The target was a nuclear transport factor 2 family protein from a Deltaproteobacteria bacterium.

Target sequence: MSAHEELKRATDQILAAASKGDFGPLVTALDDEVEVFSEDVPYRFDGRESYLAFLQIAAAGAESTTISFHQSSCRAISETTGVINSYHRLAATPKGGGMPRVQCGRTTLVLAKRGSQWKIVSAHFSPLPKE

Starting antibody Fv, numbered sequentially along each chain: VH: DVQLQESGPSLVKPSQTLSLTCSVTGDSKFNRLDSWIRKFPGNRLEYMGYVFWMGWTLYNPSLKSRISITRDTSKNQYYLDLNSVTTEDTATYYCANSNRKYWGQGTLVTVSA VL: DIVLTQSPATLSVTPGNSVSLSCRASQSSDELNHWYQQKSHESPRLLIKFTDERASGIPSRFSGSGSGTDFTLSINSVETEDFGMYFCQQVGILLRTFGGGTKLEIK

Backbone model:
């Protein structure tokens, strides 16, 4: 199986689970020393545990959260390095119910192959520009 | 190399406030999960709480009205304040951060009249 | 709150034998479970993170497994340096709860 096919299979699992509100595969795929830029936080998260804590805090503020990805591209830059670019739609249902809050943006994931697993080593989530 | 070092009193009287400092060297990142953990004489560990980069805190509910964890990023230090201590607060106090891979050496604090 | 129950409380073993330590969560913590070793007069040392990932510098005789509510730390061919306390910790909810510990001692 080519590096491209492996990368796409690994990332498709992460993205499909997230679209159903299951972020377990994402957390499992994070490298221990991952760096993450998140949309609503000005400073970079350094490390898997730090980003997990952020996700848990964010989830505690909502009844449910899902994120869907659209027009994803998958590029194997080498046998062990790949990049995913996508547009995302984040939907969070407030505690107590009500209309989901929707936030659209852009996602970049950089992955490196560690042994037999593709791990996310860098992630960038940014909002769409205001126009 | 990342190092953490606890400092503060080893003896505190009941009803006083226990104040400890954790000094961090070798890691100046702002995204740290800066934690305090204590070990009681019976070898039980208790996660006391943390302060996070954006000033968010989480405290163990059993300590919620008595505990404060704060951080001074300019000194690369974070702090524990535990109010109204009793002899049941006698423990070894540890600071820990960054995936809890890094721990201080611990400091024994005895609460006794 | 998630309560972690570790068993057995004490495990006596002859060096060279293999052992398994159990940690059971009161509700599912998925694969968000850590294991620590603490020897006398030392700080805790992270052994296993996220159920089955060895921390940097940890010998391969240590391994972790589990899912749902049941987690296991395995030590193949126990060495004399391995005696001490072992704690599990869940990180599946905001409060990072510890188990009560298992003491590994020489038989």
């Amino acid at each position: 199986m080519s590096a491209h096919e492996e990368l796409k299979r690994a990332t498709d699992q992460i993205l499909a689970a997230a679209s159903k509100g299951d972020f377990g595969p994402l957390v499992t795929a994070l490298d221990d020393e991952v760096e993450v830029f998140s949309e609503d936080v000005p400073y970079r998260f350094d490390g898997r545990e730090s980003y997990l804590a952020f996700l848990q805090i964010a989830a505690a503020g909502a009844e449910s959260t899902t994120i869907s990805f659209h027009q994803s591209s998958c590029r194997a830059i080498s046998e062990t390095t790949g990049v995913i670019n996508s547009y995302h739609r984040l939907a969070a249902t407030p505690k107590g119910g009500g209309m989901p809050r929707v936030q659209c943006g852009r996602t970049t994931l950089v992955l490196a192959k560690r042994g037999s697993q593709w791990k996310i080593v860098s992630a960038h989530f940014s909002p769409l520009p205001k126009e | 190399d990342v190092q953490l070092q606890e400092s503060g009193p080893s003896l505190v009287k009941p009803s006083q406030t226990l104040s400890l400092t954790c000094s961090v060297t070798g890691d100046s990142k702002f995204n740290r999960l800066d934690s305090w953990i204590r070990k009681f004489p019976g070898n039980r560990l208790e996660y006391m709480g943390y302060v996070f980069w954006m000033g968010w805190t989480l405290y163990n509910p059993s300590l919620k009205s008595r505990i404060s964890i704060t951080r001074d990023t300019s000194k690369n230090q974070y702090y524990l304040d535990l109010n109204s201590v009793t002899t049941e607060d006698t423990a070894t106090y540890y600071c820990a951060n960054s995936n809890r891979k890094y721990w201080g050496q611990g400091t024994l604090v005895t609460v006794s009249a | 709150d998630i309560v972690l129950t570790q068993s057995p409380a004490t495990l006596s073993v002859t060096p060279g034998n293999s052992v398994s330590l159990s940690c059971r969560a009161s509700q599912s913590s998925d694969e968000l479970n850590h294991w620590y070793q603490q020897k006398s007069h030392e700080s805790p040392r992270l052994l296993i993170k996220f159920t089955d990932e060895r921390a940097s510098g940890i010998p391969s005789r240590f391994s972790g497994s589990g899912s749902g509510t049941d987690f296991t730390l395995s030590i193949n061919s126990v060495e004399t340096e391995d005696f001490g306390m072992y704690f599990c910790q869940q990180v599946g909810i905001l409060l990072r709860t510890f188990g009560g510990g298992t003491k590994l001692e020489i038989k």

Every structure and outcome here was computed by a prediction model, and no binding was measured.

The first step changed heavy-chain Y to L at position 50, light-chain F to H at position 50 and light-chain G to T at position 92. It was predicted to diminish binding greatly, and the starting design was kept. Light-chain F50 had rested against the target's R48, E49 and L52, the backbone of light-chain G92 had hydrogen-bonded to Q56, and heavy-chain Y50 had grazed I57. The variant could not be placed reliably, though a smaller, more polar ring might cover L52 less well.

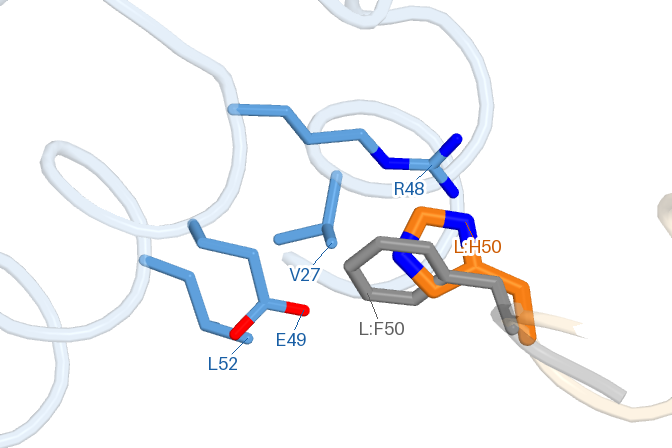
Light-chain F to H at position 50, overlaid on the earlier pose near V27, R48, E49 and L52, with the old side chain gray, the new one orange and target residues blue. Here and below, any dashes link polar atoms that lie close in one sampled model; the text counts only contacts that most of the models share.

Three heavy-chain mutations came next: W to T at position 53, W to L at position 56 and N to H at position 99. The result was expected to be a stronger binder and became the best design so far. In CDR-H2, T53 gave up the tryptophan's contact with the target's Y43 and only brushed V41 and F45, while L56 still met I57. In CDR-H3, H99 traded packing against E49 for light contact with target residues D32, G47, R48 and E49. Light-chain L32 also reached the target's L52. Shedding two bulky rings may have let the loops settle, but no single mutation could be credited.

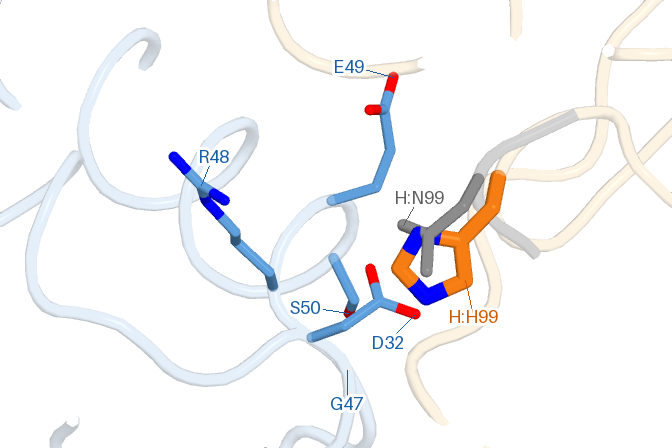
Heavy-chain N to H at position 99, with the target's D32, G47, R48, E49 and S50.

The following step changed heavy-chain F to I at position 30, Y to K at position 50 and F to Y at position 52. It was far inferior by the score and was dropped. F30 had lain against the target's Y43, and F52 against a hydrophobic patch formed by F45, A53, F54 and I57. No dependable pose emerged. A hydroxyl or a charge near that patch could be costly, since polar groups lose their water on burial.

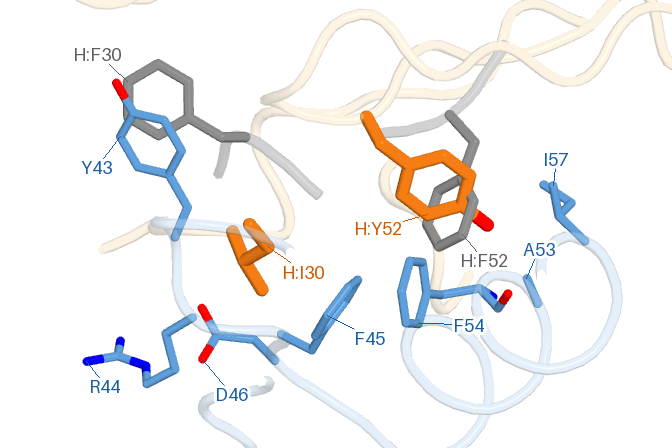
Heavy-chain F to Y at position 52 and F to I at position 30, with target residues including Y43, F45, A53, F54 and I57.

Heavy-chain N to I at position 31 and F to L at position 52, with light-chain L to M at position 94, gave what was expected to be a much weaker binder. N31, in CDR-H1, had hydrogen-bonded to the backbone of the target's Y43 and R44, which an isoleucine side chain cannot do. Heavy-chain F52 and light-chain L94 had both covered the target's I57. With the new pose uncertain, the cause remained open, and none of the three was kept.

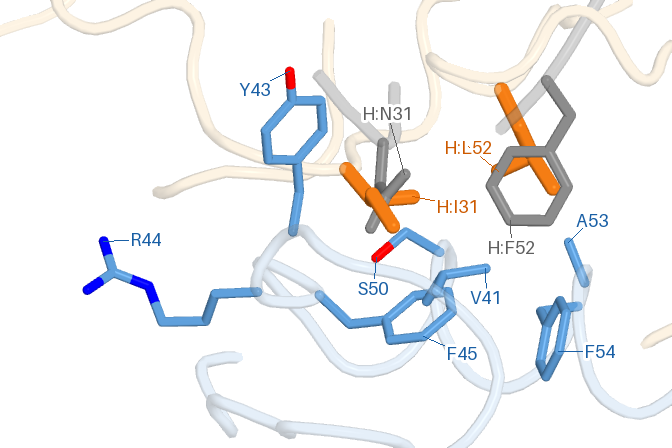
Heavy-chain N to I at position 31 and F to L at position 52, with target residues including Y43, R44, F45 and F54.

Another heavy-chain step combined F to L at position 30, N to D at position 31 and Y to R at position 50. Predicted binding fell sharply, so it was discarded. There was no trustworthy pose to inspect. Aspartate resembles asparagine in shape but lacks its hydrogen-bond donor, which may have mattered beside the target's backbone at Y43 and R44. Arginine also brought a charge to a position bordering the target's nonpolar I57.

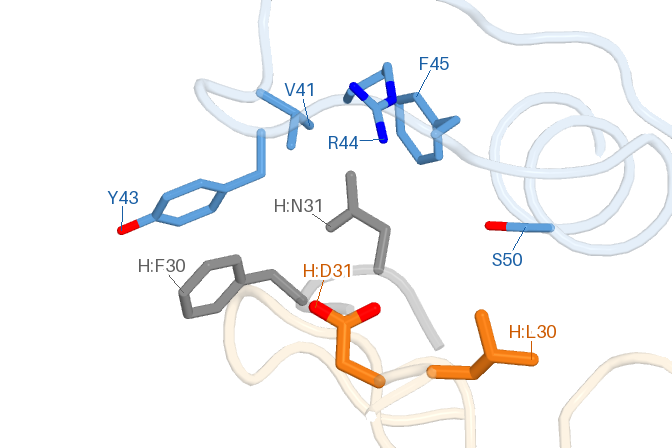
Heavy-chain N to D at position 31 and F to L at position 30, overlaid on the earlier pose near the target's Y43, R44, F45 and S50.

Pairing heavy-chain N to I at position 31 with heavy-chain S to T at position 98 was far inferior by the score, and the best design so far stood. The variant found no convincing placement. S98, in CDR-H3, had made no consistent contact, so suspicion fell on losing N31's hydrogen bonds to the target, although an indirect effect of threonine could not be excluded.

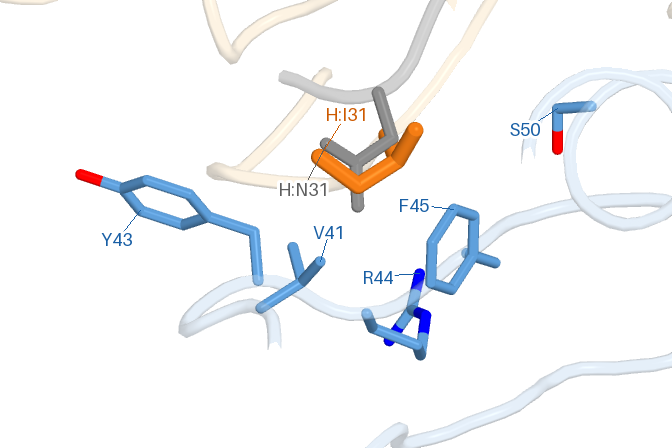
Heavy-chain N to I at position 31, with the target's V41, Y43, R44, F45 and S50.

Heavy-chain T to A at position 53 and light-chain G to S at position 92 were together predicted to diminish binding, and were not retained. Alanine lost threonine's faint contact with the target's V41 and F45, and light-chain L32 came away from the target's L52. Light-chain S92 made a backbone hydrogen bond to the target's Q56, which glycine had only grazed, but that apparently did not offset the lost packing.

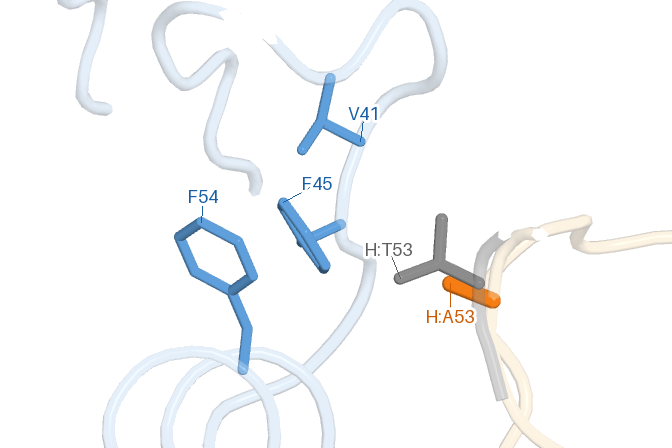
Heavy-chain T to A at position 53, with the target's V41, F45 and F54.

Two light-chain mutations followed, F to Q at position 50 and L to A at position 94. The variant was expected to be a far weaker binder and was set aside. In CDR-L2, Q50 left the target's R48 and L52 and hydrogen-bonded to the backbone of its L30 and D32. In CDR-L3, A94 no longer reached the target's Q56 and I57. The antibody shifted, breaking the salt bridge from light-chain K49 to the target's D32. The two larger hydrophobic side chains had probably helped hold it in place.

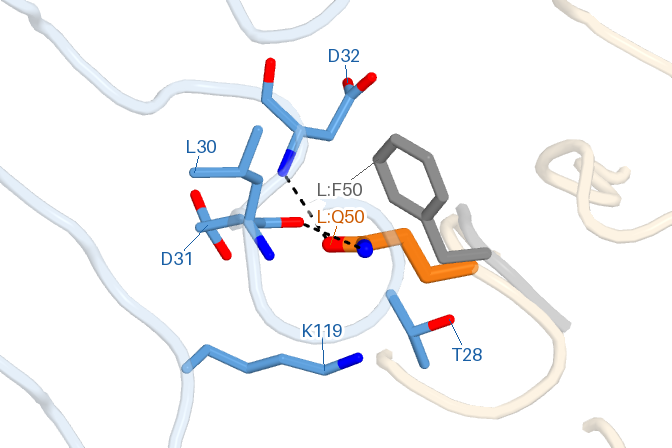
Light-chain F to Q at position 50, with the old binder overlaid on the new pose near the target's L30, D31 and D32.

Heavy-chain L to K at position 56 and light-chain I to Y at position 93 were predicted to boost binding, and both entered the best design so far. K56 touched the target's I57 more lightly than leucine had, and Y93 skimmed its Q56 just as isoleucine had. These contacts did not explain the gain.

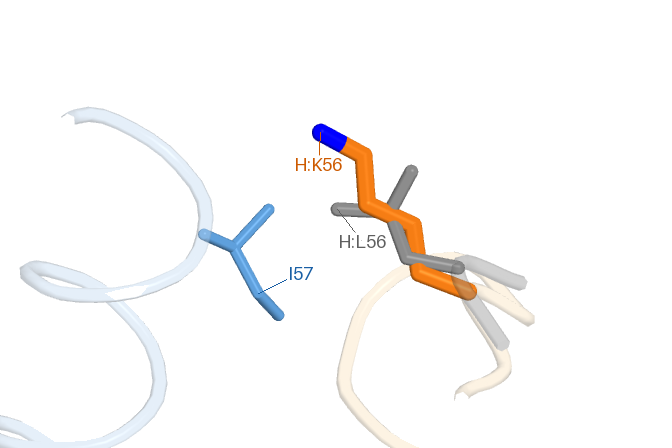
Heavy-chain L to K at position 56, with the target's I57.

The next step altered CDR-L3, with light-chain V to N at position 91, Y to R at position 93 and R to F at position 96. It was much inferior by the score and was rejected. The V91 backbone and R96 had both hydrogen-bonded to the target's Q56. The new pose was unreliable, but a phenylalanine side chain cannot form such a bond, so this polar anchor was plausibly disrupted.

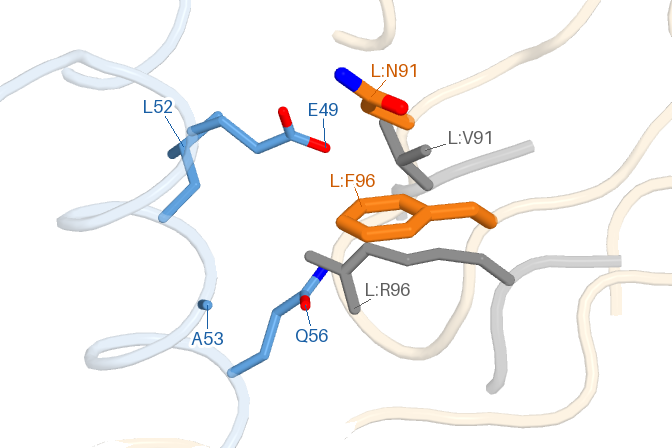
Light-chain R to F at position 96 and V to N at position 91, with the target's E49, L52, A53 and Q56.

Changing heavy-chain F to R at position 30, N to I at position 31 and F to L at position 52 was predicted to diminish binding severely, and nothing was carried forward. R30 formed a salt bridge with the target's D46 but sat close to its like-charged R44. I31 packed along target residues Y43 to F45 and made a backbone hydrogen bond with R44, yet lacked asparagine's side-chain bonds. L52 kept the target's A53 and F54 while losing F45 and I57. The new salt bridge seemed too little to repay these costs.

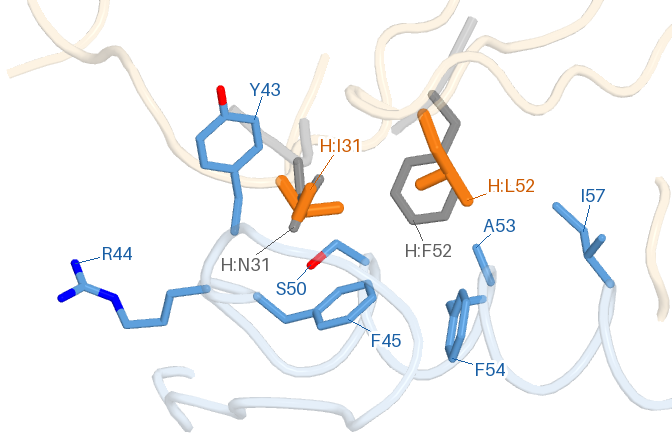
Heavy-chain N to I at position 31 and F to L at position 52, with target residues including Y43, R44, F45, A53, F54 and I57.

A much weaker binder was expected from heavy-chain F to I at position 30 with light-chain L to N at position 94, and the pair was dropped. I30 still met the target's Y43, whereas N94 lost leucine's hold on Q56 and I57. Hydrogen bonds from light-chain H34 to the target's E49 and from light-chain V91 to its Q56 also disappeared. As with alanine earlier, this suggested that leucine at position 94 steadied the light chain.

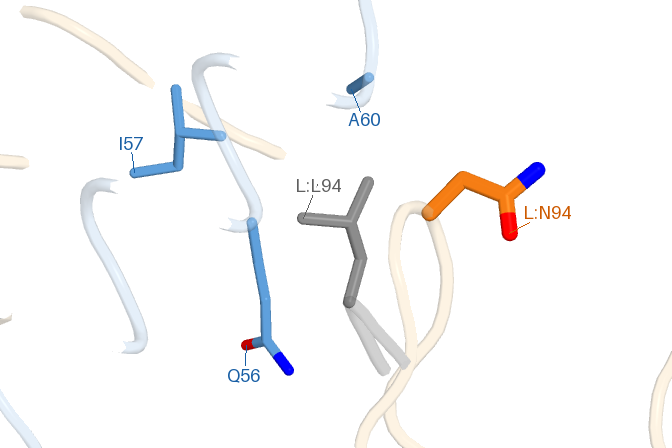
Light-chain L to N at position 94, with the target's Q56, I57 and A60.

Heavy-chain F to L at position 52 with light-chain G to S at position 92 was inferior by the score, leaving the best design so far unchanged. Leucine again covered the target's A53 and F54 but not F45 or I57, and serine only brushed Q56, as glycine had. Heavy-chain N31 gained contact with the target's Y43, but thinner coverage of the hydrophobic patch was a likely cost.

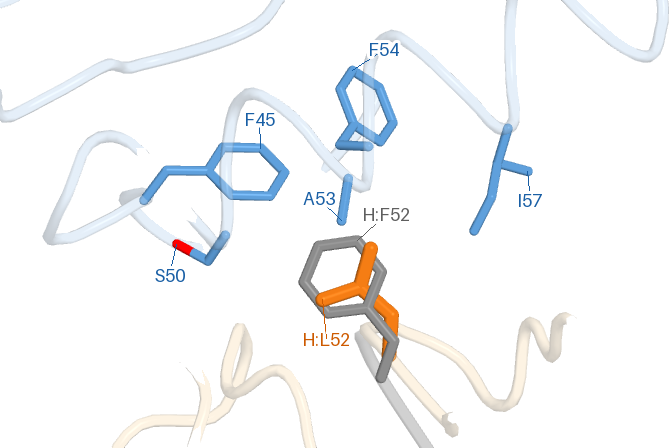
Heavy-chain F to L at position 52, with the target's F45, S50, A53, F54 and I57.

Heavy-chain N to Y at position 31 and F to P at position 52, together with light-chain F to W at position 50, were predicted to boost binding and gave a new best design so far. P52 touched only the target's I57, but Y31 now covered V41, F45 and F54 while making backbone hydrogen bonds with R44 and S50. The aromatic cover for that patch seemed to have passed from one loop to another, which could explain why losing F52 and N31 was tolerated here.

Light-chain W50 kept the contacts with the target's R48, E49 and L52 and added a hydrogen bond to D32, something an indole can offer and a phenyl ring cannot. Heavy-chain K101 gained a salt bridge to the target's D32, while heavy-chain R100 lost its bridge to E49. The three mutations' separate shares were unknown.

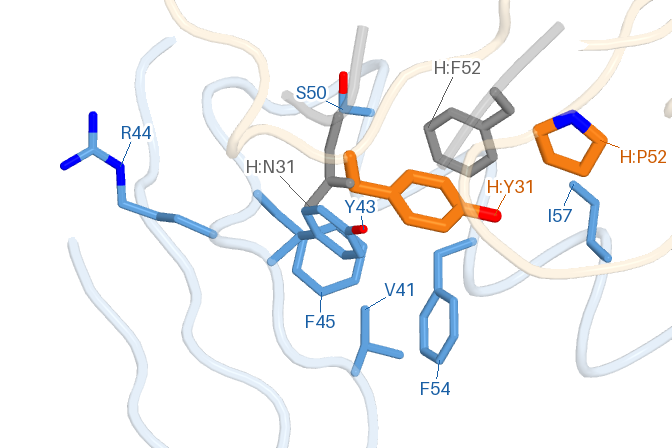
Heavy-chain N to Y at position 31 and F to P at position 52, with target residues including V41, R44, F45, F54 and I57.

Heavy-chain Y to R at position 31 and S to D at position 98, with light-chain G to S at position 92, were expected to make a far weaker binder and were not adopted. R31 lay against the target's D46, abandoning V41, F45 and F54, and D98 lost serine's hydrogen bond to S50. Light-chain S92 preserved the backbone bond to the target's Q56. Heavy-chain R100 regained its salt bridge to the target's E49 as K101 lost the one to D32. With proline at heavy-chain position 52, removing the tyrosine probably left the hydrophobic patch poorly covered.

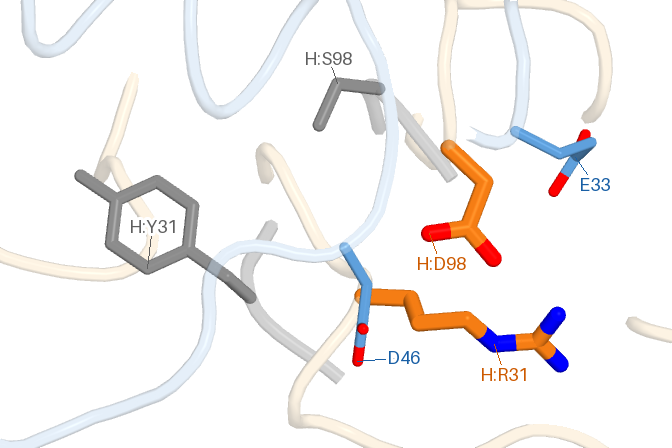
Heavy-chain Y to R at position 31 and S to D at position 98, with the old binder overlaid on the new pose near the target's E33 and D46.

The best design overall carried heavy-chain Y31, P52, T53, K56 and H99 and light-chain W50 and Y93. It was expected to be a far stronger binder than the start, and its interface was modelled with confidence.

Final sequences: VH: DVQLQESGPSLVKPSQTLSLTCSVTGDSKFYRLDSWIRKFPGNRLEYMGYVPTMGKTLYNPSLKSRISITRDTSKNQYYLDLNSVTTEDTATYYCANSHRKYWGQGTLVTVSA VL: DIVLTQSPATLSVTPGNSVSLSCRASQSSDELNHWYQQKSHESPRLLIKWTDERASGIPSRFSGSGSGTDFTLSINSVETEDFGMYFCQQVGYLLRTFGGGTKLEIK

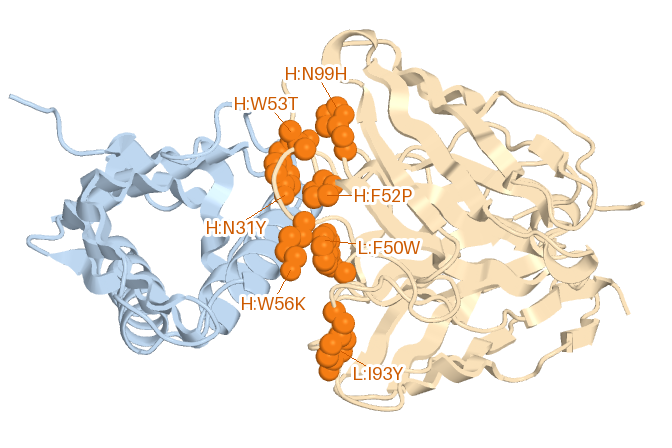
The whole final complex, with the target pale blue, the binder pale orange and side chains that differ from the start as orange spheres.

Against this target, the predictions favored an aromatic ring over its F45 and F54, supplied by heavy-chain F52 or by Y31 alongside P52, with backbone hydrogen bonds to the target's R44 and S50 nearby. They favored another aromatic at light-chain position 50, where tryptophan spanned the target's R48, E49 and L52 and bonded to D32. The acidic D32 and E49 were well matched by light-chain K49 and H34 and heavy-chain K101. The target's Q56 took hydrogen bonds from light-chain R96 and the backbone of V91 and G92, while light-chain L94 packed against Q56 and I57.

The predictions disfavored variants with isoleucine, aspartate or arginine at heavy-chain position 31, leucine at heavy-chain position 52, or a small or polar residue at light-chain position 94. Every variant replacing heavy-chain F30, Y50 or S98 or light-chain G92 also fared worse. Because mutations always came in groups, these preferences rested on combinations rather than on isolated changes.